# Reviewing a nanobody against a bacterial polyhydroxyalkanoic acid system protein

The starting design was a nanobody of 114 residues directed at a polyhydroxyalkanoic acid system protein from a Halobacteriovoraceae bacterium. All structures and binding effects described here were computed, and none was measured.

Target sequence: MDKTIQYDKTANKDEAYEAVKKAITPETIAKFKVSADLDYRDGDKKILAKGKGFELKIDFMEDQLGIDLSLSFMLKPFKPKIIEGLEKQLVRIV

Starting nanobody: QVQLVESGGGLVQAGGSLRLSCAASGSPVSELIMGWYRQAPGKQRELVAAIGGDVPPKYADSVKGRFTLSRDNAKNTVYLQMNSLKPEDTAVYYCNVIFSSEYWGQGTQVTVSS

The predicted pose of the binder on its target:
């Protein structure tokens, strides 16, 4: 678990999951110029994004979400900057 | 909205040097994780060098010790200094923002003759 974010604007994991799912769409991914395959696992309340050189997992728990970011060897040193950017976006949603 | 323009490629003899430039607009390079990629004929595009944040630049093993990546924030430009060039370095070189699929330009051709 690389980072956890407590819910603030959402009341529970179902609400947080739907809010993030609506925010992370093929349209928004294209706007940010990121190439990723999205996998929404509604039953598990998980979102997976896989692209060249990275894999992102977002797990929705009862009162918080967790972020796991896997990066290729050359990109691993940039993980703190990428996590910071993800956190900034997610705290505005959940 | 980010625009990237590569330059500095050319024909050079093995053992020679070239400096590639990636001029950026639309966003400060200091706020980005930038990468130089190359694509040889018939091969997949590969990341050869990356720079961003407070960490030292990172290099693929095939170019480590020969290539040096730097930023000039005042000129909003990223440079790739390529020394001790080999014929295997022949490729089209591209700069891009890491994880981006959309800012690929025409690139700049580097040809290293034996």
């Amino acid at each position: 678990m690389d980072k956890t974010i407590q819910y603030d604007k959402t009341a529970n994991k179902d609400e947080a999951y739907e809010a993030v799912k609506k925010a992370i769409t093929p349209e928004t991914i294209a706007k940010f110029k990121v190439s990723a395959d999205l996998d929404y696992r509604d039953g598990d309340k998980k979102i997976l994004a896989k692209g060249k050189g990275f894999e992102l997992k977002i797990d929705f728990m009862e009162d918080q979400l967790g972020i796991d970011l896997s990066l290729s060897f050359m990109l691993k040193p940039f993980k703190p900057k990428i996590i910071e950017g993800l956190e900034k976006q997610l705290v505005r949603i959940v | 909205q980010v625009q990237l323009v590569e330059s500095g490629g050319g024909l050079v003899q093995a053992g020679g040097s070239l400096r590639l430039s990636c001029a950026a607009s639309g966003s400060p390079v200091s706020e980005l994780i930038m990468g130089w990629y190359r694509q040889a004929p018939g091969k997949q595009r590969e990341l050869v060098a990356a720079i961003g944040g407070d960490v030292p630049p990172k290099y693929a093993d095939s170019v480590k010790g020969r290539f040096t990546l730097s930023r000039d924030n005042a000129k909003n430009t990223v440079y790739l200094q390529m020394n001790s060039l080999k014929p295997e370095d022949t490729a089209v070189y591209y700069c891009n923002v890491i994880f981006s699929s959309e800012y690929w330009g025409q690139g700049t051709q580097v040809t290293v003759s034996s």

Residues are numbered sequentially along each chain, without an antibody numbering scheme.

The nanobody sat across a largely hydrophobic, helical patch formed by the target's Met74, Leu75, Pro77, Phe78, Lys81 and Ile82. It covered this patch with Ile33 from CDR1, framework Leu47, and Ala50, Val55 and Lys58 from CDR2. In CDR3, Ile98 rested on target Leu75, while Phe99 reached target Phe54, Leu71, Leu75 and Ile82. Binder residues 99 to 103 followed the target's loop from Lys33 to Ser35, making hydrogen bonds and packing contacts.

Each variant was built on the baseline, the best design up to that point, and compared with it. Replacements always refer to the binder.

## Around the helical patch

Leu32Thr, in CDR1, ranked lower and was dropped. The leucine had only grazed target Lys81, and threonine made no lasting contact. So small a change hardly explains the result, though leucine may have helped support its own loop.

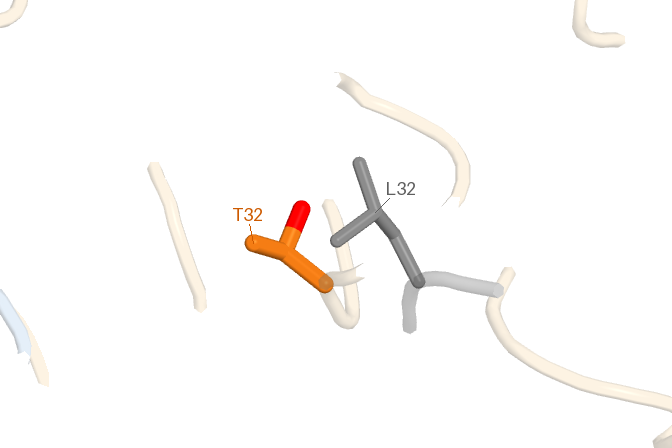
Leu32Thr, with no target residue near enough to draw; close-ups show the old side chain in gray, the new one in orange and target residues in blue. Dashes in these pictures mark polar contacts in a single prediction; some don't hold up in repeat predictions, and the text doesn't count them.

Gly52Phe, Val55Asp and Phe99Arg, made together, ranked far lower. The variant could not be placed reliably on the target, so its contacts were unknown. In the baseline, Gly52 had brushed target Phe78, Val55 had lain against Pro77 and Phe78, and Phe99 had occupied a hydrophobic cluster. Putting charges at those last two sites was a plausible cause, but no replacement was tested separately here.

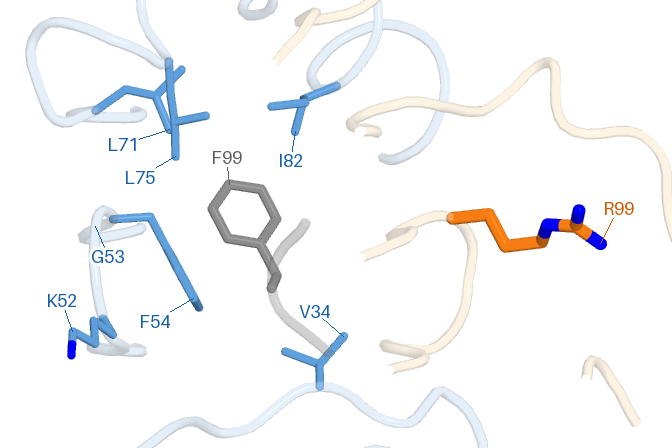
Phe99Arg, with the variant laid onto the earlier design's pose, beside target Val34, Lys52, Gly53, Phe54, Leu71, Leu75 and Ile82.

Ile51Phe, in CDR2, left the ranking about level. Both side chains were only marginally in touch with target Phe78, so the ring added little. Elsewhere, binder Val2 gained contact with target Lys33 and binder Ile33 lost contact with Ile82. Isoleucine stayed.

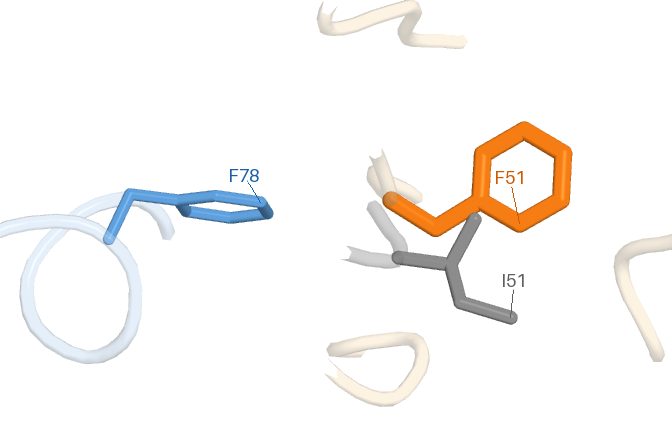
Ile51Phe beside target Phe78.

## The target's Lys33 loop and the CDR2 rim

With Ser100Tyr, in CDR3, the modelled interface improved, and this variant became the baseline. Serine had hydrogen-bonded to the backbone of target Lys33, whereas tyrosine packed against that residue. A lysine's long hydrocarbon stem can support an aromatic ring, and the added surface probably outweighed the lost bond.

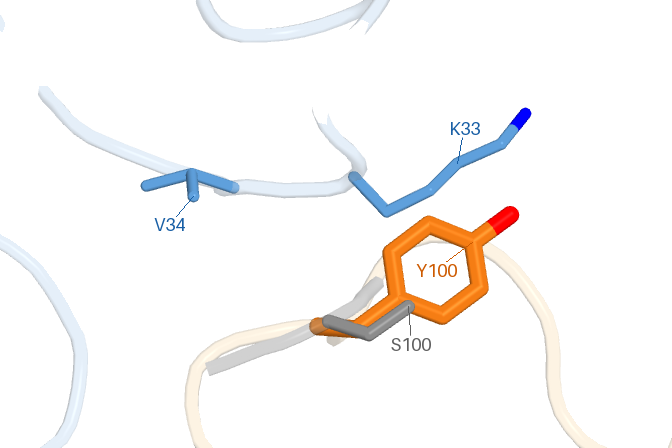
Ser100Tyr beside target Lys33 and Val34.

The combination of Glu31Ser, Lys58Gln and Glu102Thr ranked higher, and all three were carried forward. Binder position 31 remained at the fringe of target Lys81. Gln58 kept the lysine's contacts with target Pro77 and Phe78 but gave up Phe73 and Met74. Where Glu102 had scarcely reached target Ser35, Thr102 packed against Lys33 and Ser35 and hydrogen-bonded to the Lys33 backbone.

The neighbouring bonds shifted too. Binder Val2 and Ser101 gained bonds to target Lys33, Ser101 changed how it bonded to Ser35, and Phe99 lost its backbone bond to Ser35. A closer fit along this loop may have helped, but the gain could not be assigned to any one replacement.

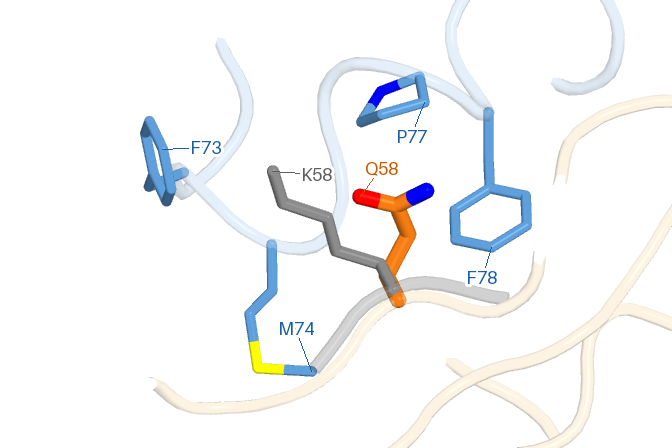
Lys58Gln beside target Phe73, Met74, Pro77 and Phe78.

## CDR1 and the surroundings of target Lys81 and Leu75

Ser27Thr made no appreciable difference to the ranking and was not kept. Neither residue at this CDR1 position held a contact with the target, so the extra methyl group had nothing there to engage.

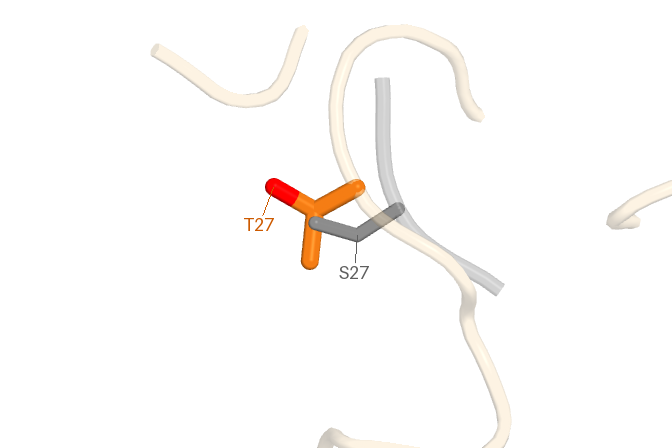
Ser27Thr, with no target residue close enough to show.

Gly53Ala, in CDR2, ranked about the same as the baseline, which was retained. Alanine turned a glancing contact with target Lys81 into real packing, but binder Ile33 lost its contact with the same lysine. The two changes may have cancelled out.

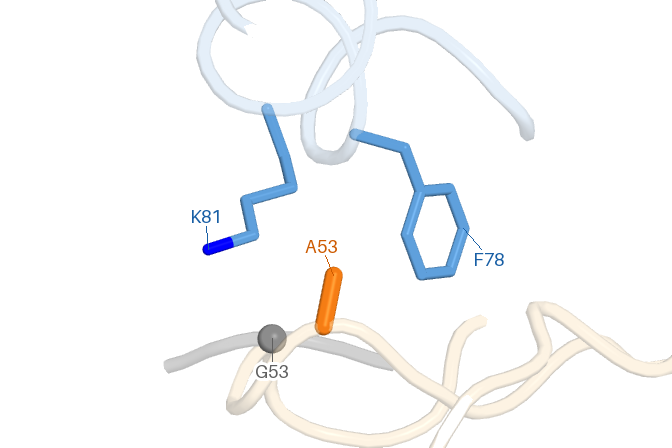
Gly53Ala beside target Phe78 and Lys81.

Ile98Met, in CDR3, caused the modelled interface to deteriorate sharply. Methionine still rested on target Leu75, and the only loss was the bond from the backbone of binder Val2 to target Lys33. These contacts did not account for so large a drop. The stiffer, branched isoleucine may have held CDR3 in shape better than a flexible chain could.

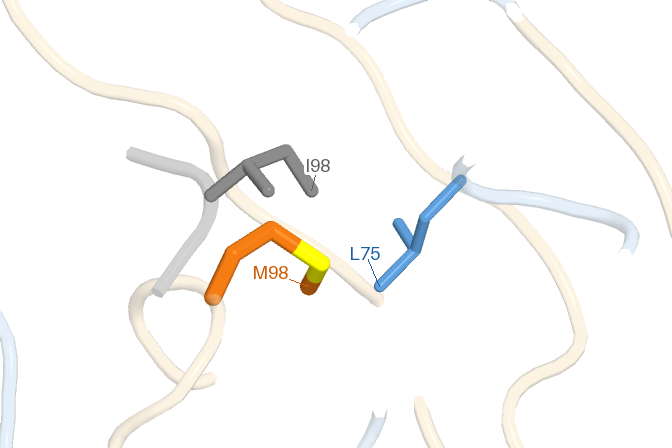
Ile98Met beside target Leu75.

For Gly53Ser, the ranking was essentially unchanged. Serine, like glycine, merely skimmed target Lys81, and binder Ile33 again lost contact with that residue. Both small side chains tried here were thus tolerated without benefit, and glycine remained.

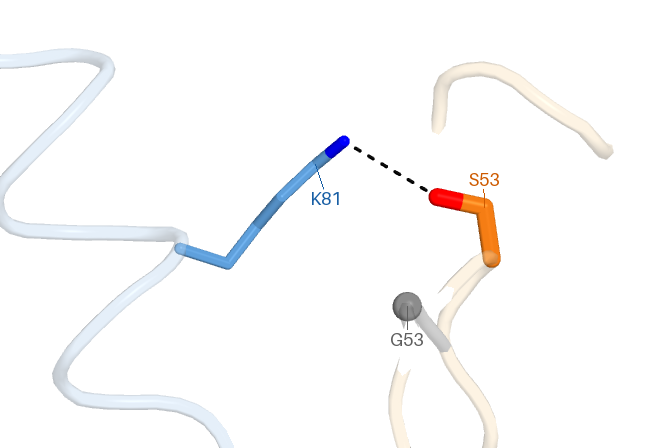
Gly53Ser beside target Lys81.

## Along CDR3 and at the edge of CDR1

The Thr102Ile variant ranked lower. Isoleucine still packed on target Ser35 but lost threonine's packing and hydrogen bonds with Lys33. Bonds from binder Val2 and Ser101 to the same loop also disappeared, although Val2, Leu32 and Val97 gained packing against target Lys33. Both side chains are branched, so threonine's hydroxyl or smaller size probably suited the exposed target backbone better.

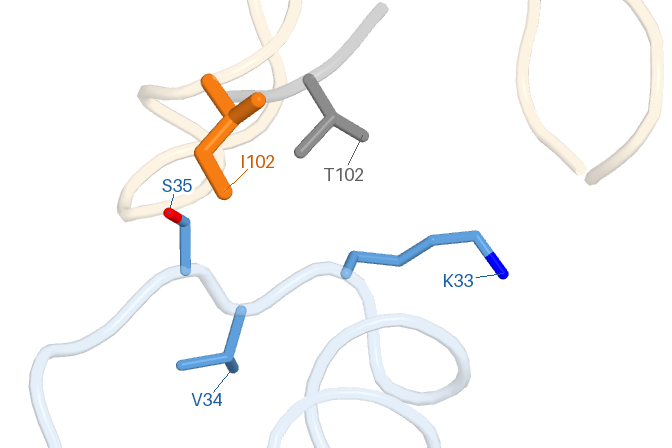
Thr102Ile beside target Lys33, Val34 and Ser35.

Val29Leu, in CDR1, left the modelled interface neither better nor worse, and valine stayed. Neither residue engaged the target consistently. The bond between binder Val2 and target Lys33 vanished at no evident cost, which suggested that its loss alone had not caused the earlier drops.

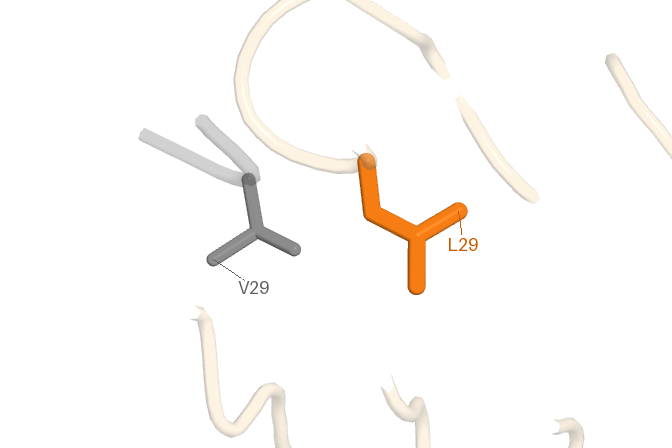
Val29Leu, with no target residue within drawing range.

Phe99Met ranked roughly level with the baseline and was not adopted. Methionine kept the contacts with target Phe54 and Ile82 while losing those with Leu71 and Leu75. This site apparently accepted a sizeable hydrophobic side chain without requiring a ring.

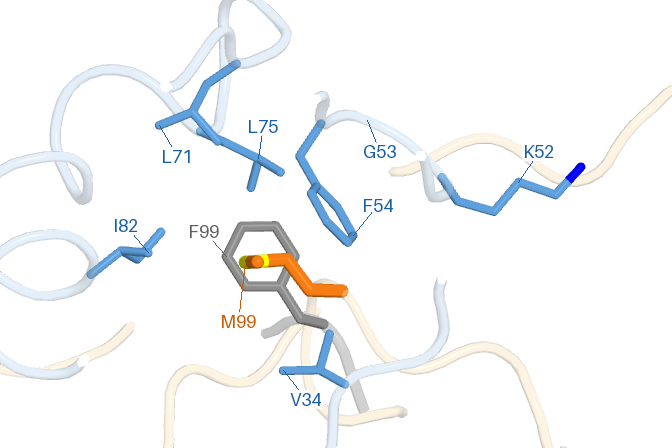
Phe99Met among target Val34, Lys52, Gly53, Phe54, Leu71, Leu75 and Ile82.

Under Tyr103Ala, the modelled interface deteriorated. Tyrosine had made only faint contact with target Lys33, and alanine made none that persisted. However, binder Val2 and Thr102 each lost a hydrogen bond to target Lys33, and Ser101 lost one to Ser35. The tyrosine may therefore have braced the end of CDR3 for its neighbours.

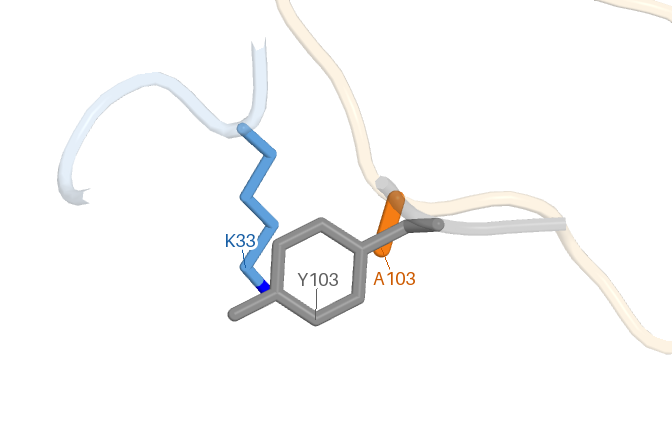
Tyr103Ala beside target Lys33.

## The Phe78 face and the flanking contacts

Gly52Tyr, in CDR2, ranked higher and became the new baseline. Glycine had hardly reached target Phe78, whereas tyrosine packed against Phe78, Lys81 and Ile82, apparently filling vacant space over the helix. Binder Val55 gained contact with target Lys81 as binder Ile33 lost it. At target Lys33, binder Val2 and Leu32 gained packing, while Val2 and Ser101 lost hydrogen bonds.

This result also made bulk at position 52 a less likely reason for the earlier loss of a reliable pose with Gly52Phe, Val55Asp and Phe99Arg.

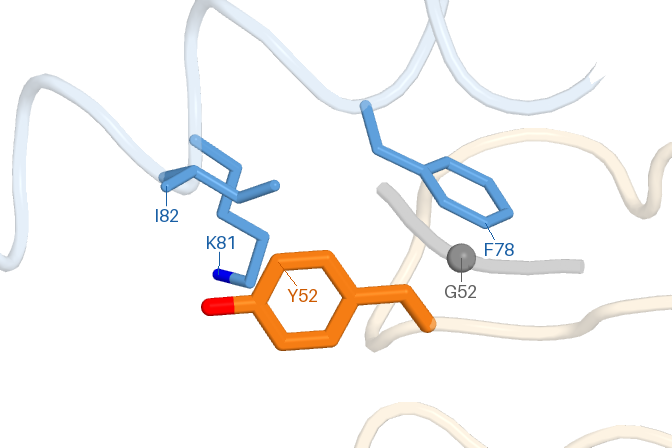
Gly52Tyr beside target Phe78, Lys81 and Ile82.

Tyr52Lys lowered the ranking, so tyrosine stayed. Lysine reached the same target residues, Phe78, Lys81 and Ile82, while binder Tyr100 lost contact with target Ala30. Reach alone was evidently insufficient. A flat ring probably covered this surface better, and it avoided placing another positive charge near target Lys81.

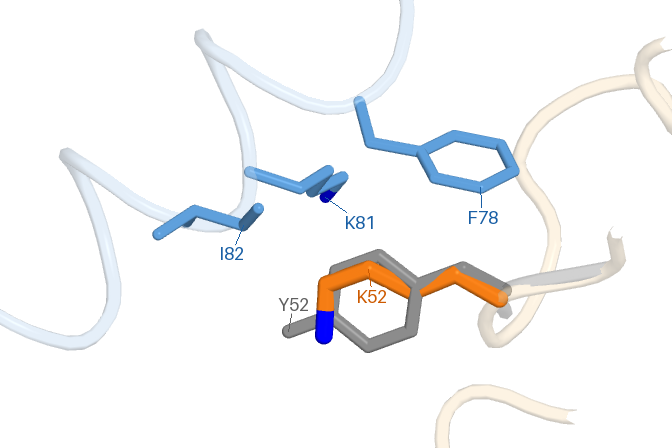
Tyr52Lys beside target Phe78, Lys81 and Ile82.

When Tyr52Phe, Gln58Tyr and Tyr100Asp were combined, the modelled interface deteriorated greatly, and none was kept. Phe52 held target Phe78 and Lys81 but not Ile82. Tyr58 held Met74 and Phe78 but not Pro77. Asp100 exchanged tyrosine's packing on target Ala30, Lys33 and Val34 for a hydrogen bond from its own backbone to Lys33.

Binder Phe99 gained target Val34, but Leu32 lost Lys33 and Leu47 lost Leu75. Removing the ring at position 100 was a reasonable suspect, given the benefit of Ser100Tyr, although this variant could not separate the three effects.

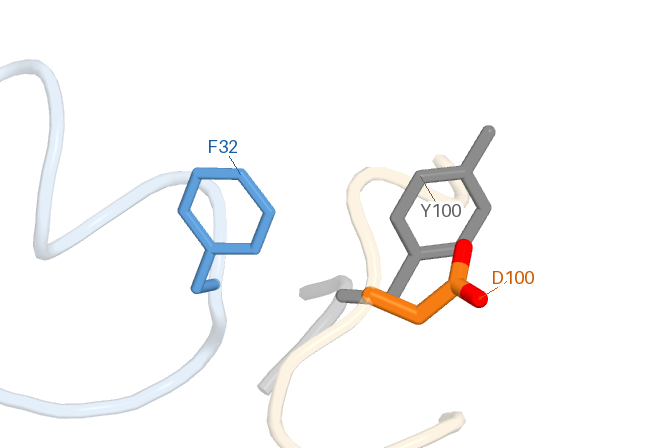
Tyr100Asp, with the old binder laid onto the new pose, beside target Phe32.

## The resulting complex

The best design carried Glu31Ser, Gly52Tyr, Lys58Gln, Ser100Tyr and Glu102Thr. It ranked far higher than the start, and its interface was predicted with moderate confidence.

Final nanobody: QVQLVESGGGLVQAGGSLRLSCAASGSPVSSLIMGWYRQAPGKQRELVAAIYGDVPPQYADSVKGRFTLSRDNAKNTVYLQMNSLKPEDTAVYYCNVIFYSTYWGQGTQVTVSS

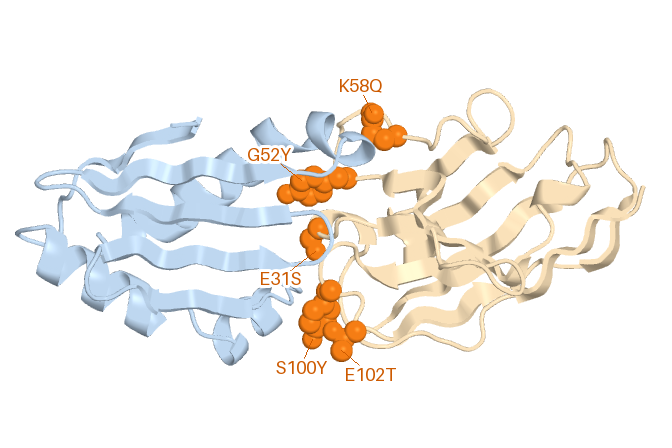
The final complex, with the target in pale blue, the binder in pale orange and side chains that differ from the start as orange spheres.

## What this target asks of a binder

The predictions favored broad hydrophobic coverage of the helical patch. Binder Ile33, Leu47, Ala50, Tyr52, Val55, Gln58 and Ile98 provided it, with tyrosine preferred to glycine or lysine at 52 and isoleucine strongly preferred to methionine at 98. Position 99 accepted phenylalanine or methionine against target Phe54 and Ile82.

At the target's Lys33 loop, the predictions favored tyrosine at binder position 100, lying against Ala30, Lys33 and Val34, and the small polar threonine over isoleucine at 102. They also favored keeping binder Leu32 and Tyr103, possibly as supports. Neither Thr102 nor Tyr103 was among the final model's main contacts, so their exact roles remained uncertain.

The replacements tried at binder positions 27, 29, 51 and 53 offered no predicted gain. Charged side chains at 52, 55, 99 and 100 appear best avoided, although only position 52 was tested with a charge on its own.